# Editing a helical minibinder against a bacterial rhodanese domain

The starting design was a 76-residue helical minibinder, modelled with its second and third helices lying against a bacterial rhodanese domain-containing protein.

Target sequence: MSFEIINARMVKAYMQDKNAVLIDLRPQNEYLQEHVEGAVHMEMNTFEREIVRYDKTAVLIFYCDRGANSMIAARRADEMGYAAKSVIGGYGAFG

Starting design: DEEDEEEEEILKFFNKKLEKKLKKSGFSEETIEKFMKIAREKFKKFIKNNGIDIDNAEDLVEEFFEEMFAFLKALL

Predicted starting complex, target first:
């Protein structure tokens, strides 16, 4: 498995790249209340359909709440051919 | 040198913690071997690329352990 697990402190640097996409996998109500600057929202059950719009050169950076979802999503995106990263610690790690 | 020794100790601590948990979870020996291979590779790469604050190493290990364990279970 070739997706990368990263610290939240690295995200700002990765987002300097125009090809980076930061993806919030938390429930929509939590995303609308507050989220990491620049993040787009996707759902765990539909994200695979949504990410196909990005060029395969995109770097997809997933975060969620604590738990497995961002690693699962990063693994699936990697299997689809994207460079994928998962943020350890979820939304709380950005505080 | 000193930094390599500290990294190895942290890796050993994480590996022991995860292996104990996997053995208690009722997985087959084959599944445990696969899961340990995945987890060791991810944690080692994470440490190399993101560094470790020695003062917060236990918290990092615990957080990584909890999320990795949940991820490995989801692979089943």
């Amino acid at each position: 498995m070739s997706f990368e697990i990263i610290n939240a402190r690295m995200v700002k640097a990765y987002m300097q790249d125009k090809n980076a996409v930061l993806i919030d996998l938390r429930p929509q109500n939590e995303y609308l209340q507050e989220h990491v600057e620049g993040a787009v929202h996707m759902e765990m059950n539909t994200f695979e359909r949504e990410i196909v719009r990005y060029d395969k050169t995109a770097v997809l950076i997933f975060y969620c709440d604590r738990g497995a979802n961002s690693m699962i999503a990063a693994r699936r995106a990697d299997e689809m051919g994207y460079a994928a990263k998962s943020v350890i610690g979820g939304y709380g790690a950005f505080g | 040198d000193e930094e390599d020794e500290e990294e190895e100790e942290i890796l050993k601590f994480f590996n022991k913690k995860l292996e104990k948990k996997l053995k208690k979870s009722g997985f087959s020996e084959e599944t445990i071997e696969k899961f340990m291979k995945i987890a060791r590779e991810k944690f080692k790469k994470f440490i190399k690329n993101n560094g470790i604050d020695i003062d917060n190493a236990e918290d990092l290990v615990e957080e990584f352990f909890e999320e990795m364990f949940a991820f490995l279970k989801a692979l089943l």

All structures and binding outcomes here were computed, and none was tested by experiment.

Binder helix 2 followed the target's N-terminal segment. Its Lys42 hydrogen-bonded to the backbone of target Met1 and Phe3, and its Phe46 rested against target Ile5, Ile6, Asn7 and Ile88. On helix 3, Glu63, Phe64 and Glu67 met the target loops around Arg66 and Ile88. Farther along, binder Phe71 spanned target Met1, Phe3 and the helix carrying Met71, Ile72 and Arg75.

## Design 1: K45R

Bearing the K45R substitution, the binder was predicted to bind the target with about unchanged strength. Lys45, on helix 2, had made no steady contact, and the similarly charged arginine only grazed target Ser2, Phe3 and Glu4. The starting design remained the running best.

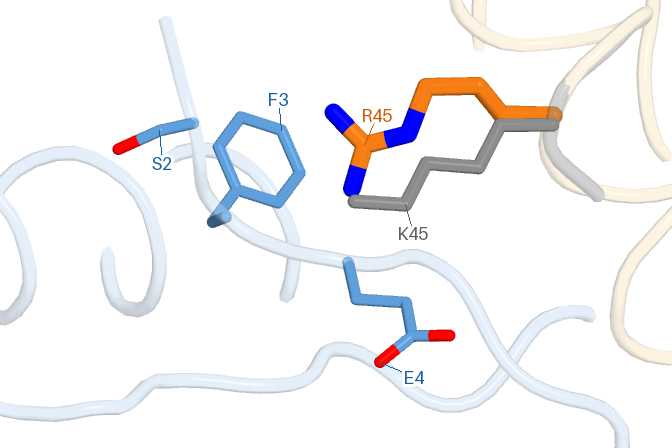
K45R, with the old side chain in gray, the new one in orange, and target Ser2, Phe3 and Glu4 in blue. The close-ups each come from a single predicted structure, whose polar contacts are dashed; the text counts only contacts that most of the models share.

## Design 2: F46M

The predicted binding outcome for F46M, compared with the running best, was a large loss. Phe46 had covered target Ile5, Ile6, Asn7 and Ile88, whereas methionine reached only Ile5. New contacts from binder Lys45 to target Glu4 and binder Asn50 to target Met10 did not compensate. A flexible chain probably covered this patch less well than a broad ring.

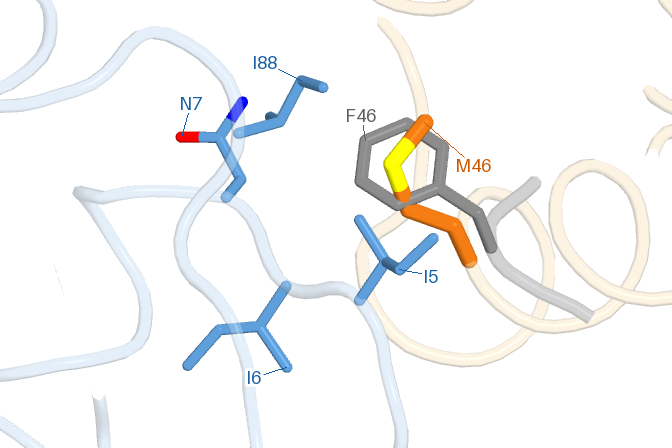
F46M beside target Ile5, Ile6, Asn7 and Ile88.

## Design 3: E67D/M68A

The E67D/M68A variant was predicted to bind far less tightly than the running best. On helix 3, Glu67 had touched target Gly67 and Ile88 and hydrogen-bonded to the Gly89 backbone, while binder Met68 had met target Met71. With both side chains shortened, the binder could not be placed reliably, and neither edit could be blamed alone.

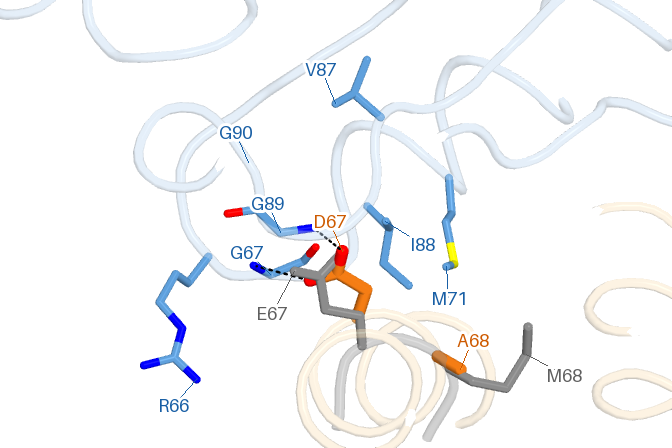
E67D/M68A near target Arg66, Gly67, Met71, Ile88 and Gly89.

## Design 4: A74S

Following A74S, the binder was predicted to bind the target more strongly. Ser74, late in helix 3, lay against target Ile72 as alanine had. Elsewhere, binder Lys42 lost its packing against target Met1, and binder Met68 lost target Met71. These contacts did not explain the gain. A74S was carried forward in the new running best.

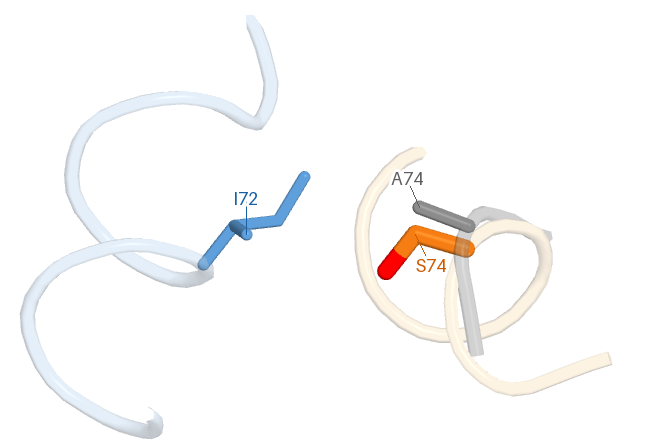
A74S beside target Ile72.

## Design 5: K45R

Judged against the running best, now carrying Ser74, K45R conferred no appreciable change in predicted binding. Neither lysine nor arginine held a steady target contact here, and the edit was not kept.

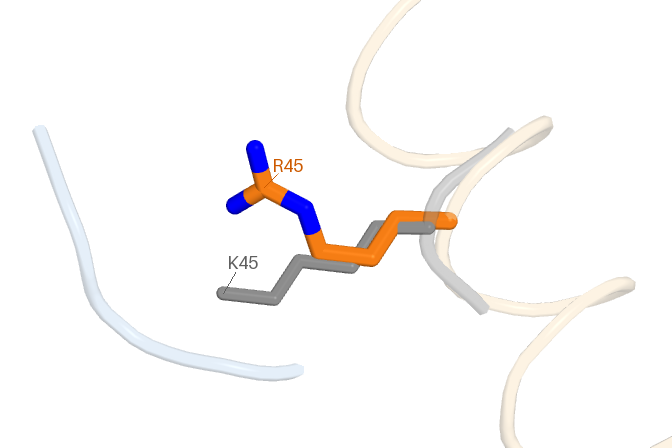
K45R, with no target residue close enough to be drawn.

## Design 6: L75I

With L75I, the binder was expected to bind the target less strongly. Leu75, near the end of helix 3, had touched both target Met1 and Arg75, but isoleucine kept only the arginine. Branching closer to the backbone may have cost it the reach to the target's N-terminus. Leu75 stayed.

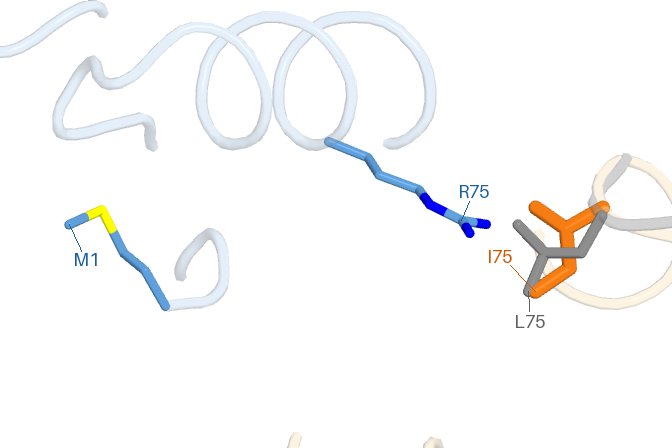
L75I with target Met1 and Arg75.

## Design 7: F46N/E67V

Relative to the running best, the computed outcome for F46N/E67V was a large loss in binding. The pair removed the helix 2 ring that had covered the target's N-terminal strand and the helix 3 carboxylate beside the target Gly89 backbone. No dependable binding arrangement emerged, and the effects of the two edits could not be separated.

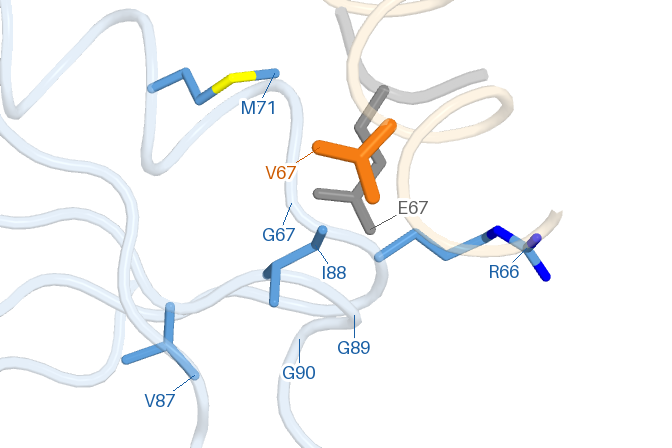
The E67V edit near target Arg66, Gly67, Met71, Ile88 and Gly89.

## Design 8: E67N

The modelled complex with the E67N variant was far less tight than that of the running best. Asn67 hydrogen-bonded to the backbone of target Arg66 and Gly89 and touched target Gly67 and Met71. However, glutamate's contact with target Ile88 was gone, as was the salt bridge from binder Glu63 to target Arg66. The site seemed to need glutamate's length or charge as well as hydrogen bonding.

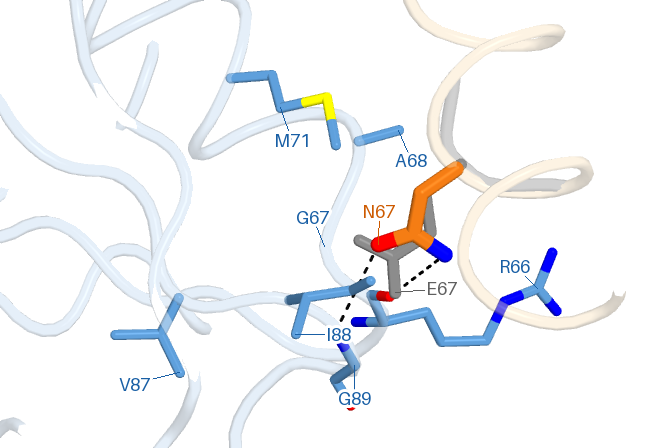
E67N among target Arg66, Gly67, Met71, Ile88 and Gly89.

## Design 9: D1S/F46Y

After D1S/F46Y, predicted binding to the target was stronger. Tyr46 preserved the ring's contacts with target Ile5, Ile6, Asn7 and Ile88 and added a hydrogen bond to Asn7. Binder Glu63 also gained target Ile88, and binder Met68 regained target Met71. Binder position 1 made no steady contact before or after, so tyrosine looked the likelier contributor, although no design isolated it. Both edits joined A74S in the running best.

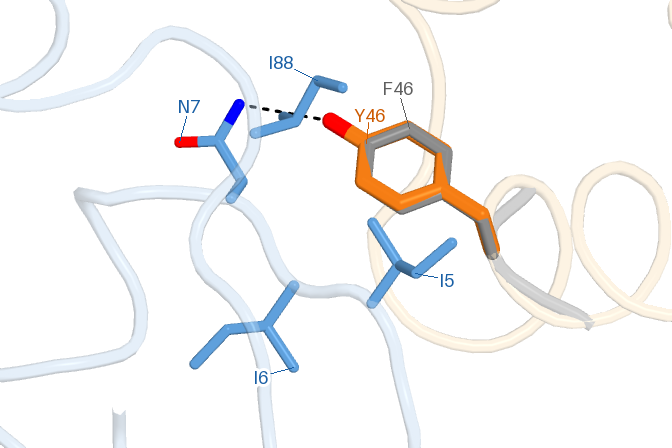
F46Y beside target Ile5, Ile6, Asn7 and Ile88.

## Design 10: E67Y

Set against the new running best, E67Y conferred greatly diminished predicted binding. Tyr67 touched target Ile5, Met71 and Ile88 and hydrogen-bonded to target Ser70, Ser86 and the Val87 backbone, but gave up glutamate's bond to Gly89. Binder Asn50 also lost target Ile5 and Ile6, and binder Glu63 lost packing against target Arg66. The bulky ring may have made its own contacts at the expense of the surrounding fit.

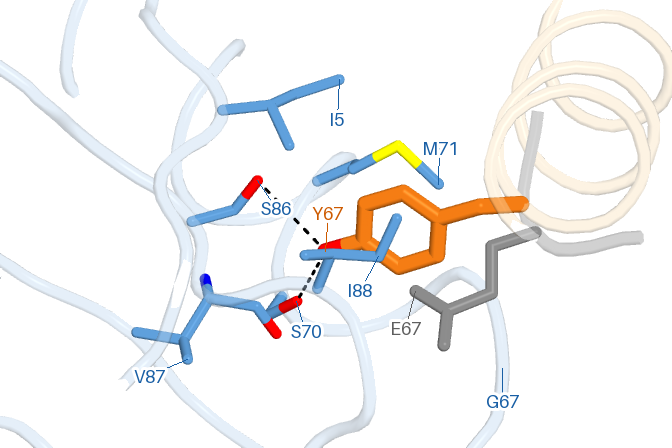
E67Y among target Ile5, Ser70, Met71, Ser86, Val87 and Ile88.

## Design 11: K45R

Bearing K45R on the Tyr46 background, the binder was predicted to bind about as strongly as before. Lys45 now rested against target Glu4, whereas arginine held no steady contact. That interaction apparently contributed little, and lysine stayed.

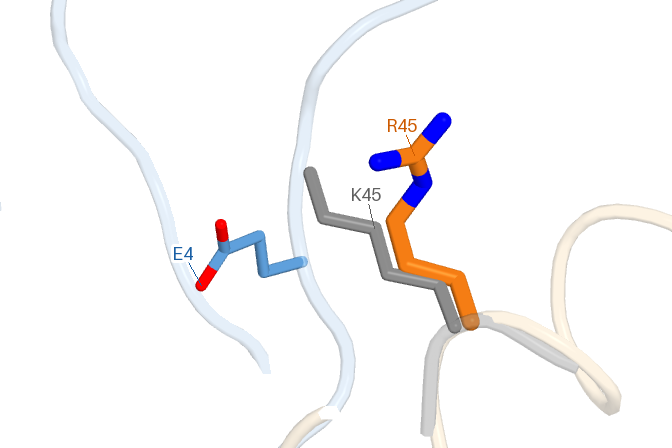
K45R near target Glu4.

## Design 12: K42Q

The predicted result of K42Q, with the running best as the reference, was a large loss in binding. Lys42 had hydrogen-bonded to the backbone of target Met1 and Phe3 while lying along Phe3 and Ile5. Glutamine kept only Ile5, and binder Leu75 also lost target Met1. Lysine's long chain and charged tip were probably better suited to reaching the backbone carbonyls there.

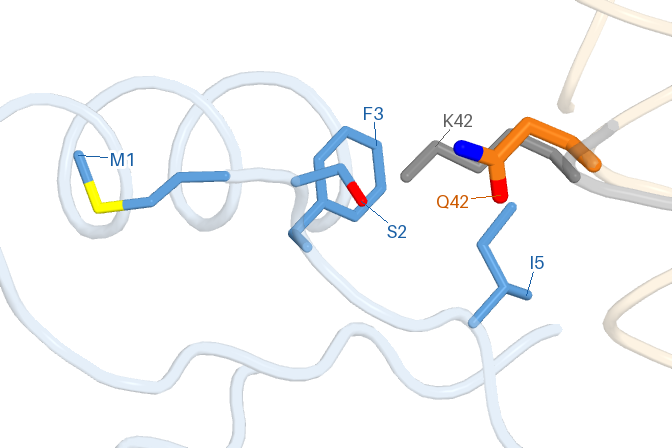
K42Q with target Met1, Ser2, Phe3 and Ile5.

## Design 13: E63T

The E63T variant was computed to bind about as tightly as the running best. Glu63 had formed a salt bridge with target Arg66 and touched Ile88 and Gly89. Threonine hydrogen-bonded to Arg66 and kept Ile88, suggesting that a neutral polar contact could stand in for the charge pair. The edit was not carried forward.

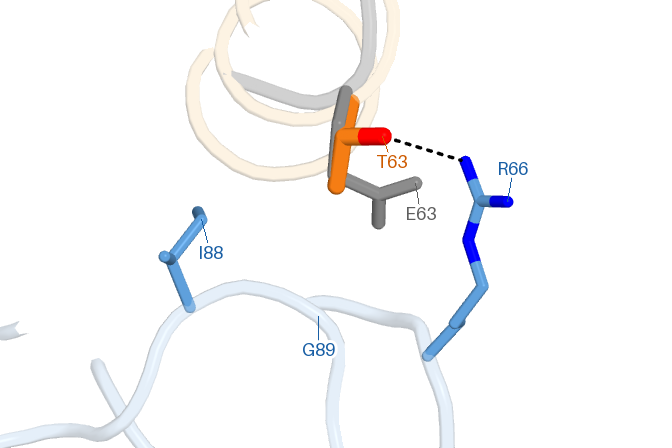
E63T beside target Arg66, Ile88 and Gly89.

## Design 14: E2K

Following E2K, the binder was expected to bind the target about as strongly as before. The edit reversed a charge on helix 1, where neither side chain made steady contact with the target. The running best was unchanged.

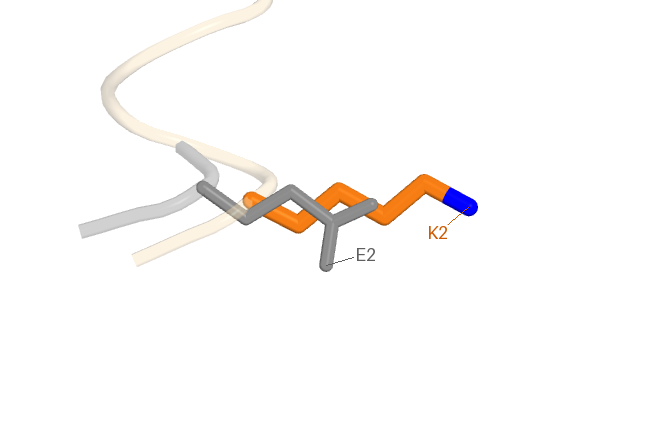
E2K, with no target residue near enough to be drawn.

## Design 15: S74I

Judged against the running best, S74I sharply reduced predicted binding. Isoleucine touched target Ile72, as serine and alanine had, but neighbouring binder Leu75 lost target Met1. A bulky, branched residue may have kept the end of helix 3 from settling against the target.

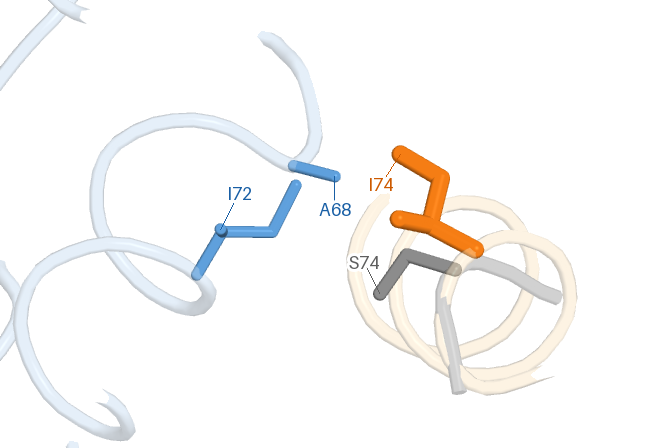
S74I beside target Ala68 and Ile72.

## Design 16: K42Q/G51N

Carrying K42Q/G51N, the binder was predicted to bind less strongly. Gln42 kept target Ile5 and the hydrogen bond to the Phe3 backbone, but not the bond to Met1. In a binder loop, Gly51 had only brushed target Arg9, and Asn51 hydrogen-bonded to it through its own backbone. Binder Ile38 and Glu63 lost packing against target Met1 and Arg66, respectively, and binder Asn49 lost its hydrogen bond to target Glu4. The decline was milder than with K42Q alone, so G51N may have partly compensated. Neither edit was kept.

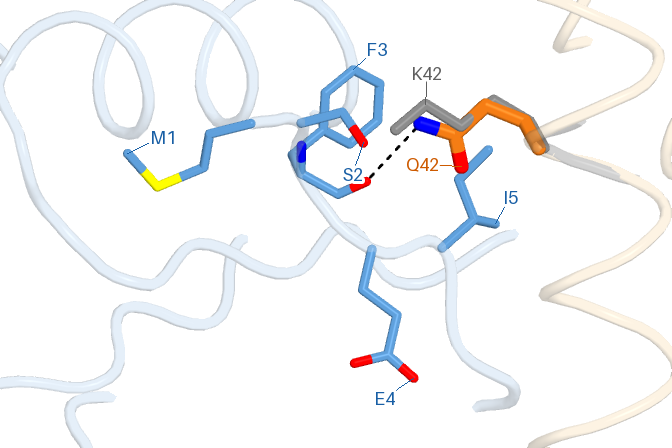
The K42Q edit alongside target Met1 through Ile5.

## Design 17: F64E

Compared with the running best, the modelled outcome for F64E was a large loss in binding. Phe64, on helix 3, had nestled against target Ile5 and Ile88, and the glutamate variant could not be positioned with confidence. The edit probably removed hydrophobic packing while placing a charge where it would be costly to bury.

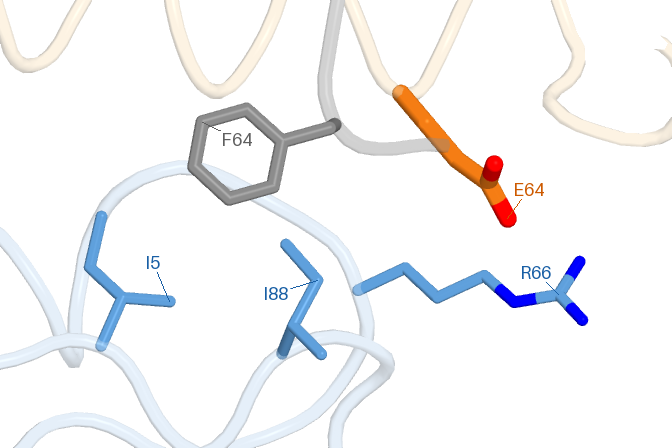
F64E laid onto the earlier design's pose, with target Ile5, Arg66 and Ile88.

## Design 18: E63W

The predicted complex with the E63W variant was much less tight than that of the running best. Tryptophan touched target Arg66, Gly89 and Ala93 but lacked the salt bridge and the Ile88 contact. Target Met1 gained packing from binder Lys42 and lost it from binder Phe71. Glutamate and threonine had each combined a polar bond to target Arg66 with contact to Ile88, which the large indole apparently could not do.

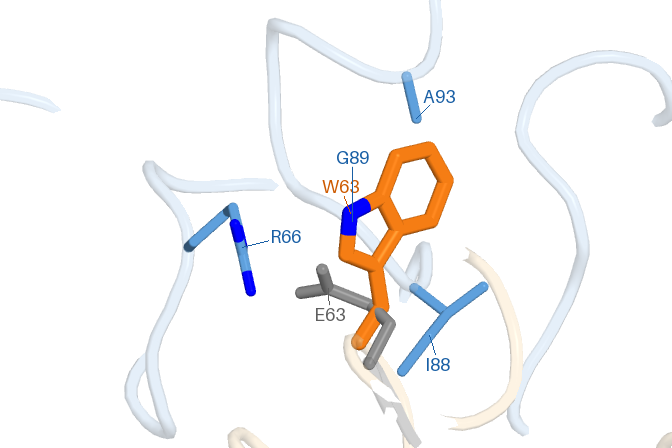
E63W with target Arg66, Ile88, Gly89 and Ala93.

## Design 19: N50A/M68T

After N50A/M68T, the binder was predicted to bind far more weakly. Asn50, on helix 2, had hydrogen-bonded to the backbone of target Ile5 and Asn7 and also contacted Ile6 and Arg9. Alanine merely skimmed target Asn7 and Met10, and Thr68 scarcely reached target Met71, which Met68 had pressed against. Hydrogen bonds from binder Lys42 to target Met1 and binder Tyr46 to target Asn7 also disappeared, along with binder Glu63's packing against target Arg66. Either edit, or both, could have been responsible.

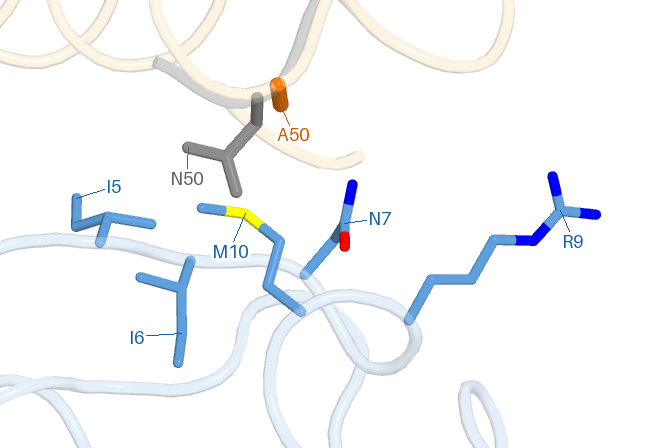
The N50A edit with target Ile5, Ile6, Asn7, Arg9 and Met10.

## The overall best: D1S/F46Y/A74S

Design 9, carrying D1S/F46Y/A74S, was the overall best. It was predicted to bind far better than the starting design, with a confidently modelled interface.

Final design: SEEDEEEEEILKFFNKKLEKKLKKSGFSEETIEKFMKIAREKFKKYIKNNGIDIDNAEDLVEEFFEEMFAFLKSLL

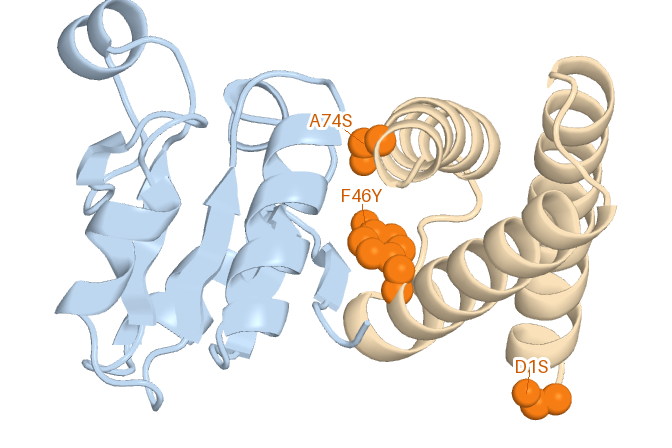
The final complex, with the target in pale blue, the binder in pale orange, and the side chains changed by D1S/F46Y/A74S as orange spheres.

## What this target wants from a binder

The predictions favored aromatic rings over target Ile5 and Ile88: phenylalanine at binder position 64 and a ring at 46, where the best design's tyrosine also hydrogen-bonded to target Asn7. Flanking these, they favored long, charged side chains that reached the target's backbone, with binder Lys42 engaging Met1 and Phe3, and binder Glu67 engaging Gly89. Methionine at 46, glutamate at 64, glutamine at 42, and asparagine or tyrosine at 67 were all strongly disfavored, even where new contacts formed.

Binder position 63 accepted glutamate or threonine as a polar partner for target Arg66, but not tryptophan. At the end of helix 3, the predictions favored a small residue at 74, preferably serine, and leucine at 75, with isoleucine best avoided at both. Binder Asn50 and Met68 were replaced only in paired edits, and the broadly contacting Phe71 was never changed, so their individual importance remained untested. The edits at binder positions 2 and 45 made little predicted difference.